The problem at this site was to cover exposed hydrophobic side chains while accommodating the charged groups and bare backbone around them. The target was a chaperone DnaJ C-terminal domain-containing protein from a marine sediment metagenome, and the binder was a nanobody. Nobody measured binding here, and every structure and outcome came from a structure prediction model.

Target sequence: MGEGETGARGGSSGNLYITLSALTHQFFTRDGDNILYELAINFAEAALGTEVKVPTLDGEVKLKITAGCQTGKVFQFKNKGISHLHRSGRGDQLVTLRIVTPDKLTKEQRQLFQELANSLNPAKSR

Starting nanobody: EVQLVESGGGLVQAGGSLRLSCVASGIIVSEVLMAWYRQPPGNERDWVATIWQDALSYADSVKGRFTVSRDNAKNTLYLQMNSLEPEDTATYYCWDGRRHIWGQGTLVTVSS

Co-folded model of the target and the binder:
């Protein structure tokens, strides 16, 4: 029966979002033989650059995040997906970057952010 | 709150076998990527095996000797270790890939 399994037509994201909002906090989702992974880093890591360990089916892989990267950047880990059923090789793992901002700050962190905000927006300084 | 408790470690002679268990609470092991890692004395932690849905993966050093599995009714992850070698001596950790939570570990010592 169809390879899409109704999934192609019913695979639109809308229905899954409603069902998954309470049930899934997984970092991994599956799309055929590919694995989709959302990587969250804070904005300081994105601005400065960082190196993170990303889980894969084959353990952790170090990923270098260059300074100035943006939300939505996709990193491809070739052959780190699901093994193909009747042919050699594997799909890939696609790592999508999400830059997050903190929702709670310590007193020290708030002061640092204020100083940074002033520095990045000197529009009124003449 | 996620908690992982490993057990089953001990002293075993080379060529022997052990089965490690990891009892989980706060997660459902069939719904998340779960893995075994090990940390040899004085070394960094190394990946051993992963189970996610119906996908299994093993480090090259343990392929054919180790088997990861789970019992969904007991919410427990297993690592069957056969043909043990002294190089398999390590503290073995269960790991939850969603929240990056580690258990406390269980020590496996393989004597020659």

Numbering ran sequentially along each chain, without an antibody scheme. All mutations were in the nanobody and were made on the best design so far, called the parent.

## Design 1: p.Gly97Asp

The p.Gly97Asp mutation was expected to reduce affinity. Gly97 in CDR3 had no consistent contact with the target, and the mutant could not be placed reliably. The contacts offered no explanation, though the loop may have needed glycine's flexibility or small size.

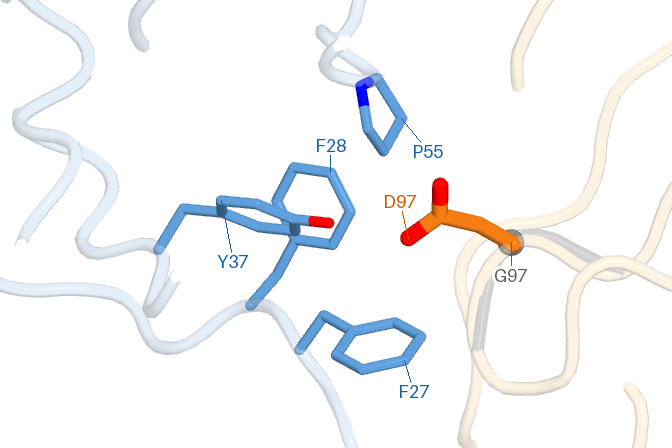
p.Gly97Asp overlaid on the parent's pose near target Phe27, Phe28 and Pro55, with the old side chain gray, the new one orange and target residues blue. In every panel, a dashed line is a polar contact in that particular model; the description keeps to bonds found in a majority of the models.

## Design 2: p.His100Arg

With p.His100Arg, affinity was expected to improve. His100 in CDR3 had simply rested against target Pro55. Arginine kept that contact, hydrogen-bonded to the backbone of target Lys53 and formed a salt bridge with target Glu60, which the binder's Trp95 now also touched. A long, positive side chain apparently suited this acidic spot, and the design became the parent.

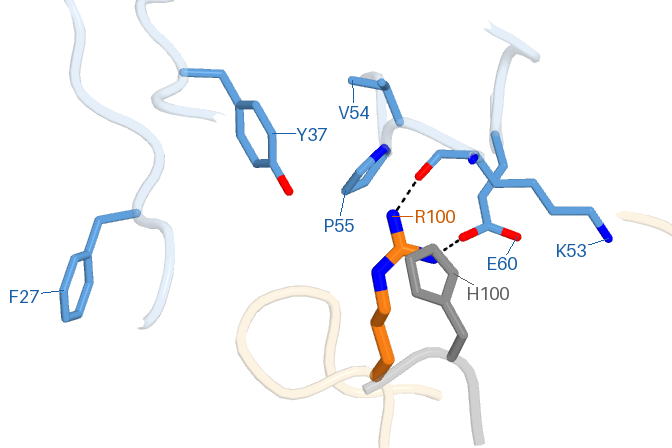
p.His100Arg with target Lys53, Pro55 and Glu60.

## Design 3: p.Val29Ile

The p.Val29Ile mutation was expected to leave affinity essentially unchanged. Neither residue at this CDR1 position engaged the target consistently, so the extra carbon presumably had nothing to bury. The parent stayed.

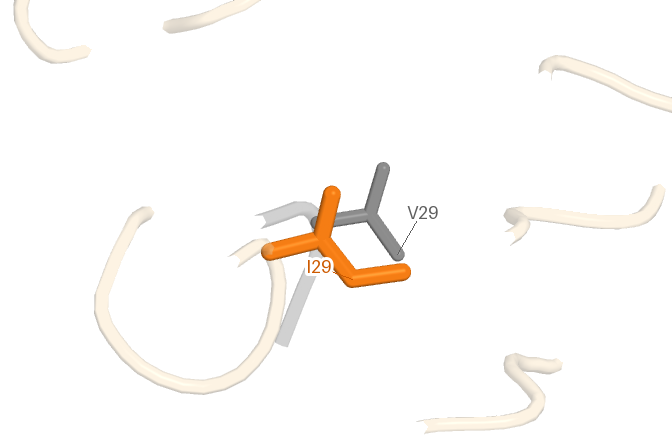
p.Val29Ile, with no target residue near enough to draw.

## Design 4: p.Ser57Ala + p.Arg98Lys

Together, p.Ser57Ala + p.Arg98Lys were expected to reduce affinity sharply. Ser57 in CDR2 had lain against target Leu57, hydrogen-bonding to its backbone and to target Asp58, while Arg98 in CDR3 had leaned on target Phe27. Alanine lacks serine's hydroxyl, but no dependable pose emerged and neither mutation could be blamed individually.

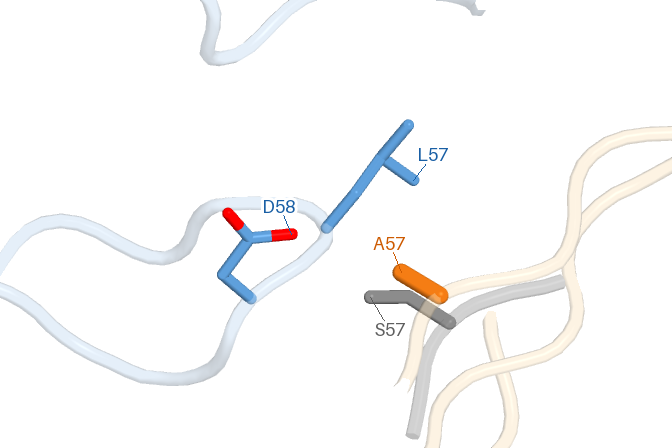
p.Ser57Ala with target Leu57 and Asp58.

## Design 5: p.Arg98Leu

Enhanced affinity was expected from p.Arg98Leu. Leucine preserved arginine's contact with target Phe27 and added one with target Gln26. Arginine had formed no salt bridge here, so a nonpolar side chain probably covered the aromatic ring without the cost of partly burying a charge. Leu98 joined Arg100 in the new parent.

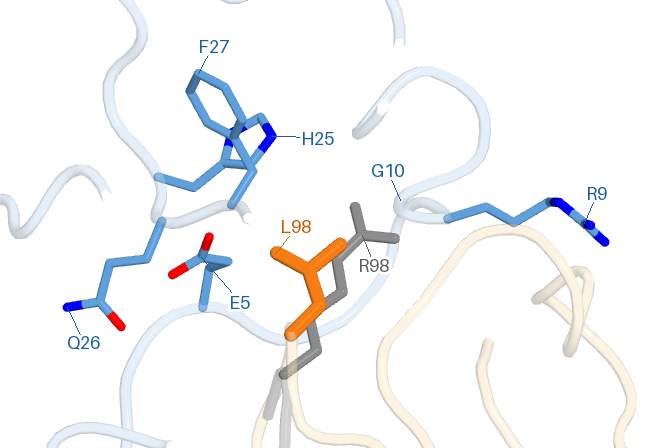
p.Arg98Leu with target His25, Gln26 and Phe27.

## Design 6: p.Ser57Val

On its own, p.Ser57Val was expected to reduce affinity. Valine still touched target Leu57 but could not make serine's hydrogen bonds to that residue's backbone or to target Asp58. The binder's Ala55 also lost contact with target Leu57. In this background, the added nonpolar surface apparently did not repay those losses, and serine was retained.

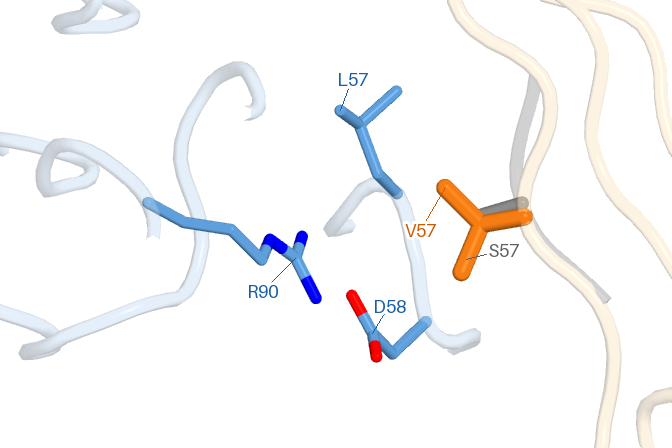
p.Ser57Val with target Leu57, Asp58 and Arg90.

## Design 7: p.Arg99His + p.Arg100Lys

Little change in affinity was expected for p.Arg99His + p.Arg100Lys. In CDR3, Arg99 had lacked a stable partner, and histidine only grazed target Ser21. Although the binder shifted, Lys100 reproduced arginine's hydrogen bond to the target Lys53 backbone and its salt bridge with target Glu60, and touched target Pro55. Either long cation therefore seemed able to serve, but the parent was kept.

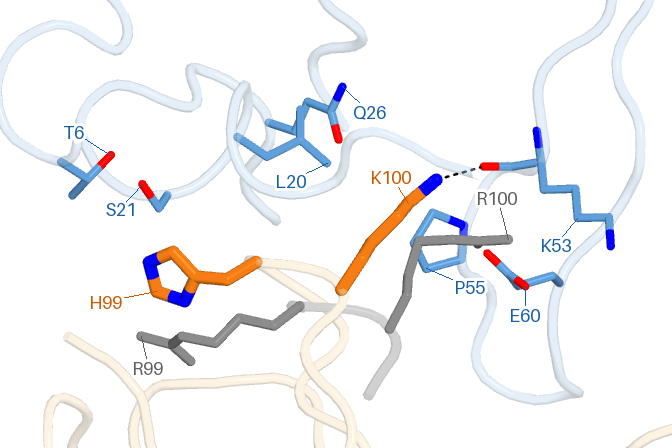
p.Arg99His + p.Arg100Lys with target Ser21, Lys53, Pro55 and Glu60.

## Design 8: p.Arg100Gln

The p.Arg100Gln design was expected to have reduced affinity. Shorter and neutral, glutamine gave up both the salt bridge and the backbone hydrogen bond, merely brushing target Tyr37, Lys53, Pro55 and Glu60. Polarity alone seemed a poor substitute for charge and reach, so Arg100 stayed.

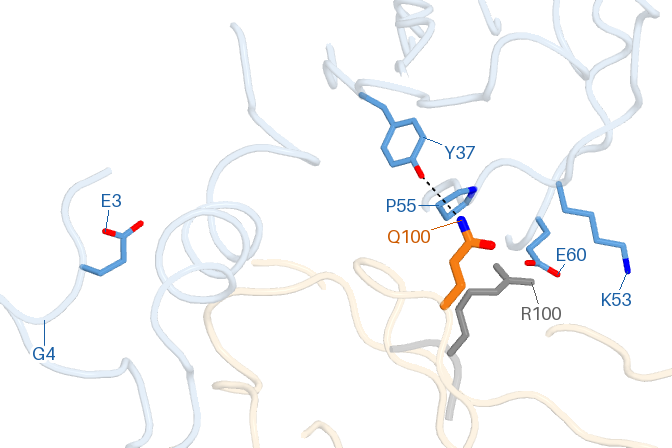
p.Arg100Gln with target Tyr37, Lys53, Pro55 and Glu60.

## Design 9: p.Ser57Leu + p.Arg100Gly

A large drop in affinity was expected with p.Ser57Leu + p.Arg100Gly. The pair removed the hydroxyl that bonded to target Leu57 and Asp58, along with the cation that paired with target Glu60. No credible binding pose was found, perhaps because polar anchors in both CDR2 and CDR3 went at once.

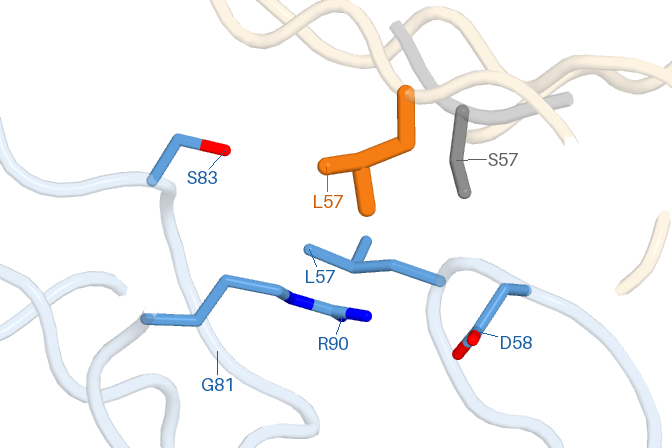
p.Ser57Leu with target Leu57, Asp58 and Arg90.

## Design 10: p.Leu33Val

The p.Leu33Val mutation was expected to reduce affinity greatly. Like leucine, valine at this CDR1 position contacted target Phe28, but the binder moved. Its Ala55 came away from target Leu57, and its Trp95 left target Pro55 and Glu60. Leucine's extra length may have set the spacing that let neighbouring residues reach their partners.

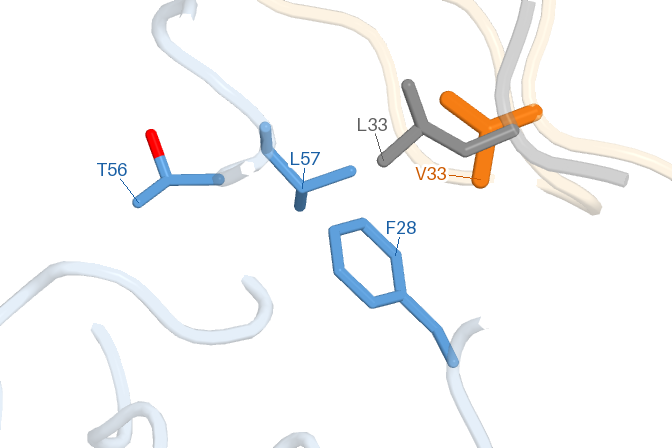
p.Leu33Val with target Phe28, Thr56 and Leu57.

## Design 11: p.Thr50Leu + p.Ala55Met

Combining p.Thr50Leu + p.Ala55Met was expected to cost a great deal of affinity. Both original CDR2 residues had sat against target Leu57, with Thr50 also hydrogen-bonding to its backbone. The mutant had no trustworthy pose. Losing the hydroxyl, crowding the site with larger side chains, or both could have been responsible.

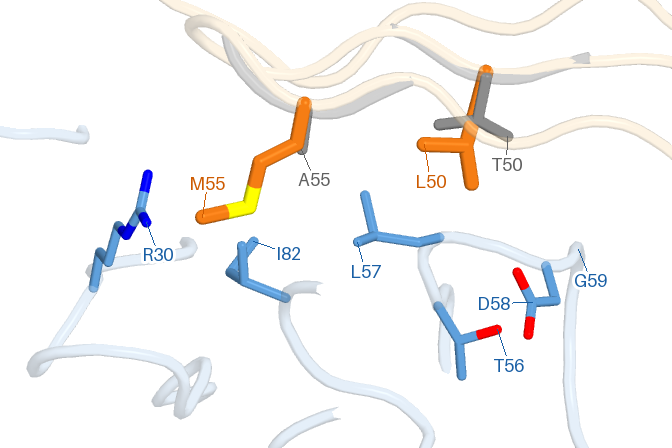
p.Thr50Leu + p.Ala55Met overlaid on the parent's pose, with target Arg30, Leu57 and Asp58.

## Design 12: p.Ser57Val + p.Leu98Phe

The pair p.Ser57Val + p.Leu98Phe was expected to enhance affinity. Phe98 kept leucine's contacts with target Gln26 and Phe27 and extended to target Phe28. Val57 again gave up serine's hydrogen bonds, but now touched target Arg90 as well as target Leu57. The binder's framework Tyr37 gained a hydrogen bond to the target Glu60 backbone, while its Trp52 left target Thr29 and Arg30 and its Ala55 left target Leu57.

Since valine alone had been unfavorable, broader aromatic packing was a plausible source of the gain. However, Phe98 was never tested alone, and the mutations may have cooperated. Both passed into the new parent.

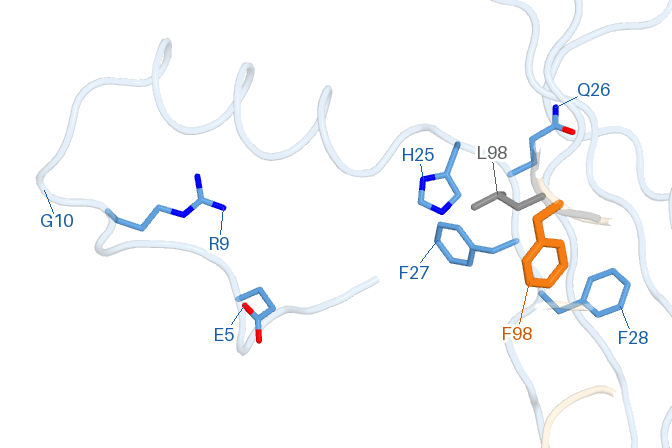
p.Leu98Phe with target Gln26, Phe27 and Phe28.

## Design 13: p.Arg99Gln + p.Arg100Ser

Affinity was expected to fall steeply with p.Arg99Gln + p.Arg100Ser. Arg99 had only skimmed target His25, whereas Arg100 had held target Lys53 and Glu60, and neither replacement found a steady partner. The binder shifted, its Tyr37 and Trp95 losing target Glu60 and its Trp52 losing target Ile82. Trp52 regained target Thr29 and Arg30, and Phe98 reached target His25, evidently without compensating. The result fitted a need for a cation at position 100, though position 99 may have contributed.

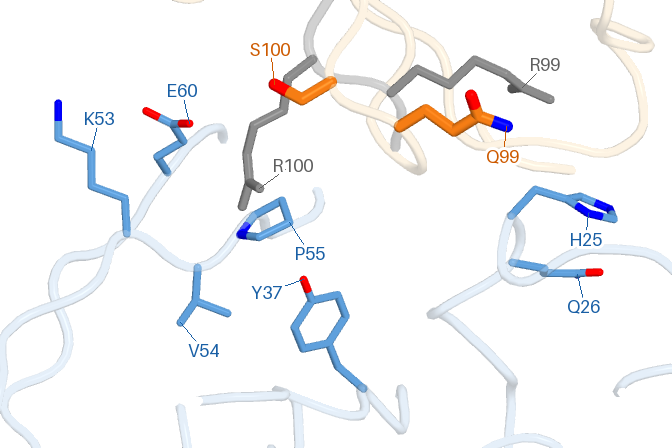
p.Arg99Gln + p.Arg100Ser with target His25, Lys53 and Glu60.

## Design 14: p.Leu33Lys

For p.Leu33Lys, the expectation was a severe reduction in affinity. The leucine that had rested on target Phe28 became a flexible, charged residue, and the complex could not be modelled with confidence. Taken with the valine result, this suggested that the position needed both leucine's reach and its nonpolar character.

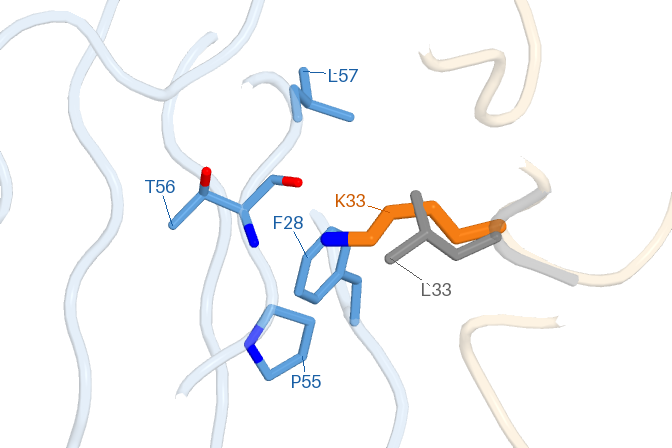
p.Leu33Lys overlaid on the parent's pose, with target Phe28, Pro55 and Leu57.

## Design 15: p.Val57Tyr + p.Arg100Lys

The p.Val57Tyr + p.Arg100Lys design was expected to lose much of its affinity. No reliable pose remained to show what became of Val57's contacts with target Leu57 and Arg90, or Arg100's with target Lys53 and Glu60. Lysine had been tolerated in design 7, so tyrosine's bulk was the likelier cause, although the backgrounds differed.

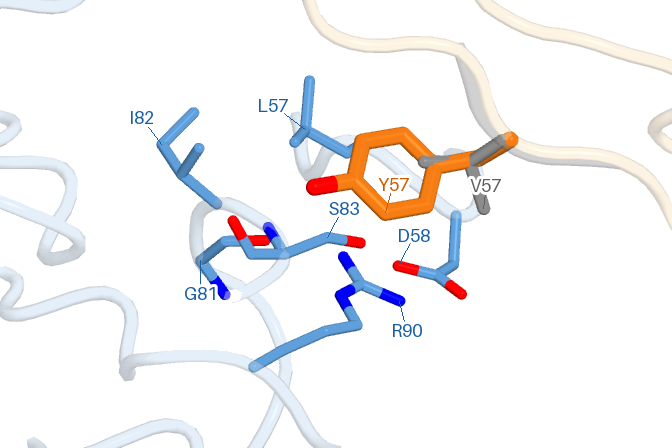
p.Val57Tyr overlaid on the parent's pose, with target Leu57, Asp58 and Arg90.

## Design 16: p.Trp52Val + p.Asp54Tyr

Finally, p.Trp52Val + p.Asp54Tyr was expected to reduce affinity drastically. In CDR2, Trp52 had spanned target Phe28, Ile35, Leu57 and Ile82, and Asp54 had formed a salt bridge with target Arg30. Valine offered far less surface and tyrosine no negative charge. The mutant gave no convincing pose, and the two effects could not be separated.

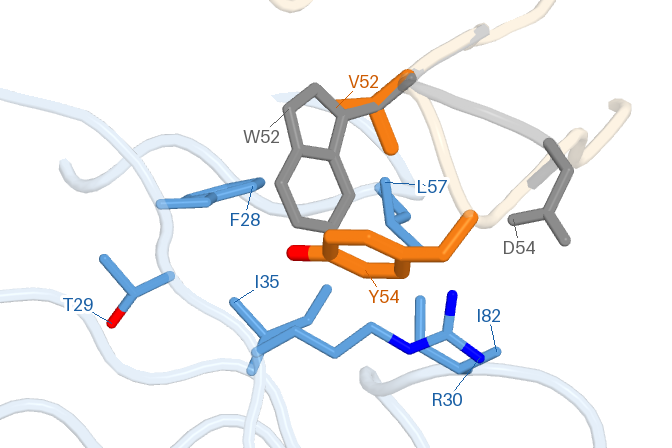
p.Trp52Val + p.Asp54Tyr overlaid on the parent's pose, with target Phe28, Arg30, Ile35, Leu57 and Ile82.

## The overall best design

Design 12 finished on top, carrying p.Ser57Val + p.Arg98Phe + p.His100Arg relative to the start. It was expected to have greatly enhanced affinity over the starting nanobody, although its interface was predicted with only moderate confidence.

Final sequence: EVQLVESGGGLVQAGGSLRLSCVASGIIVSEVLMAWYRQPPGNERDWVATIWQDALVYADSVKGRFTVSRDNAKNTLYLQMNSLEPEDTATYYCWDGFRRIWGQGTLVTVSS

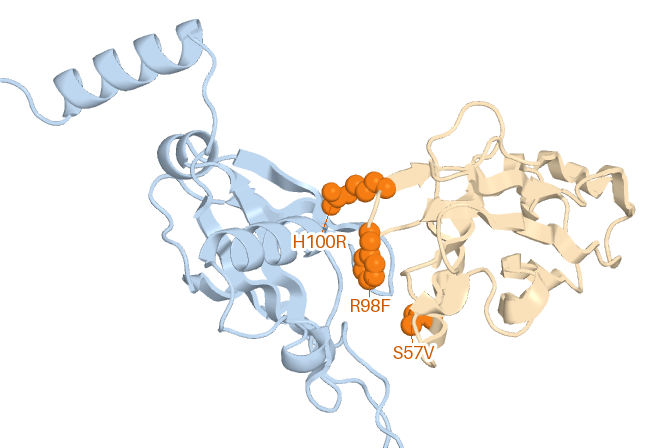
The final complex, with the target pale blue, the binder pale orange and the side chains that differ from the start as orange spheres.

The predictions favored nonpolar cover for target Phe27, Phe28 and Leu57, supplied by leucine at binder position 33, tryptophan at 52, and leucine or phenylalanine at 98. Around that core, they favored a long cation at 100 facing target Glu60 and the Lys53 backbone. They also supported keeping the binder's Asp54 opposite target Arg30 and its Thr50 bonded to the target Leu57 backbone, though both were only changed in pairs. The binder's Tyr37, Trp47 and Trp95 completed the interface along target Asp58 to Glu60 and were never varied.

At binder position 57 the predictions favored serine, or valine when accompanied by Phe98. They argued against shortening or charging position 33, neutral residues at 100 and aspartate at 97 and, less certainly, against bulky side chains at 50, 55 or 57 beside target Leu57.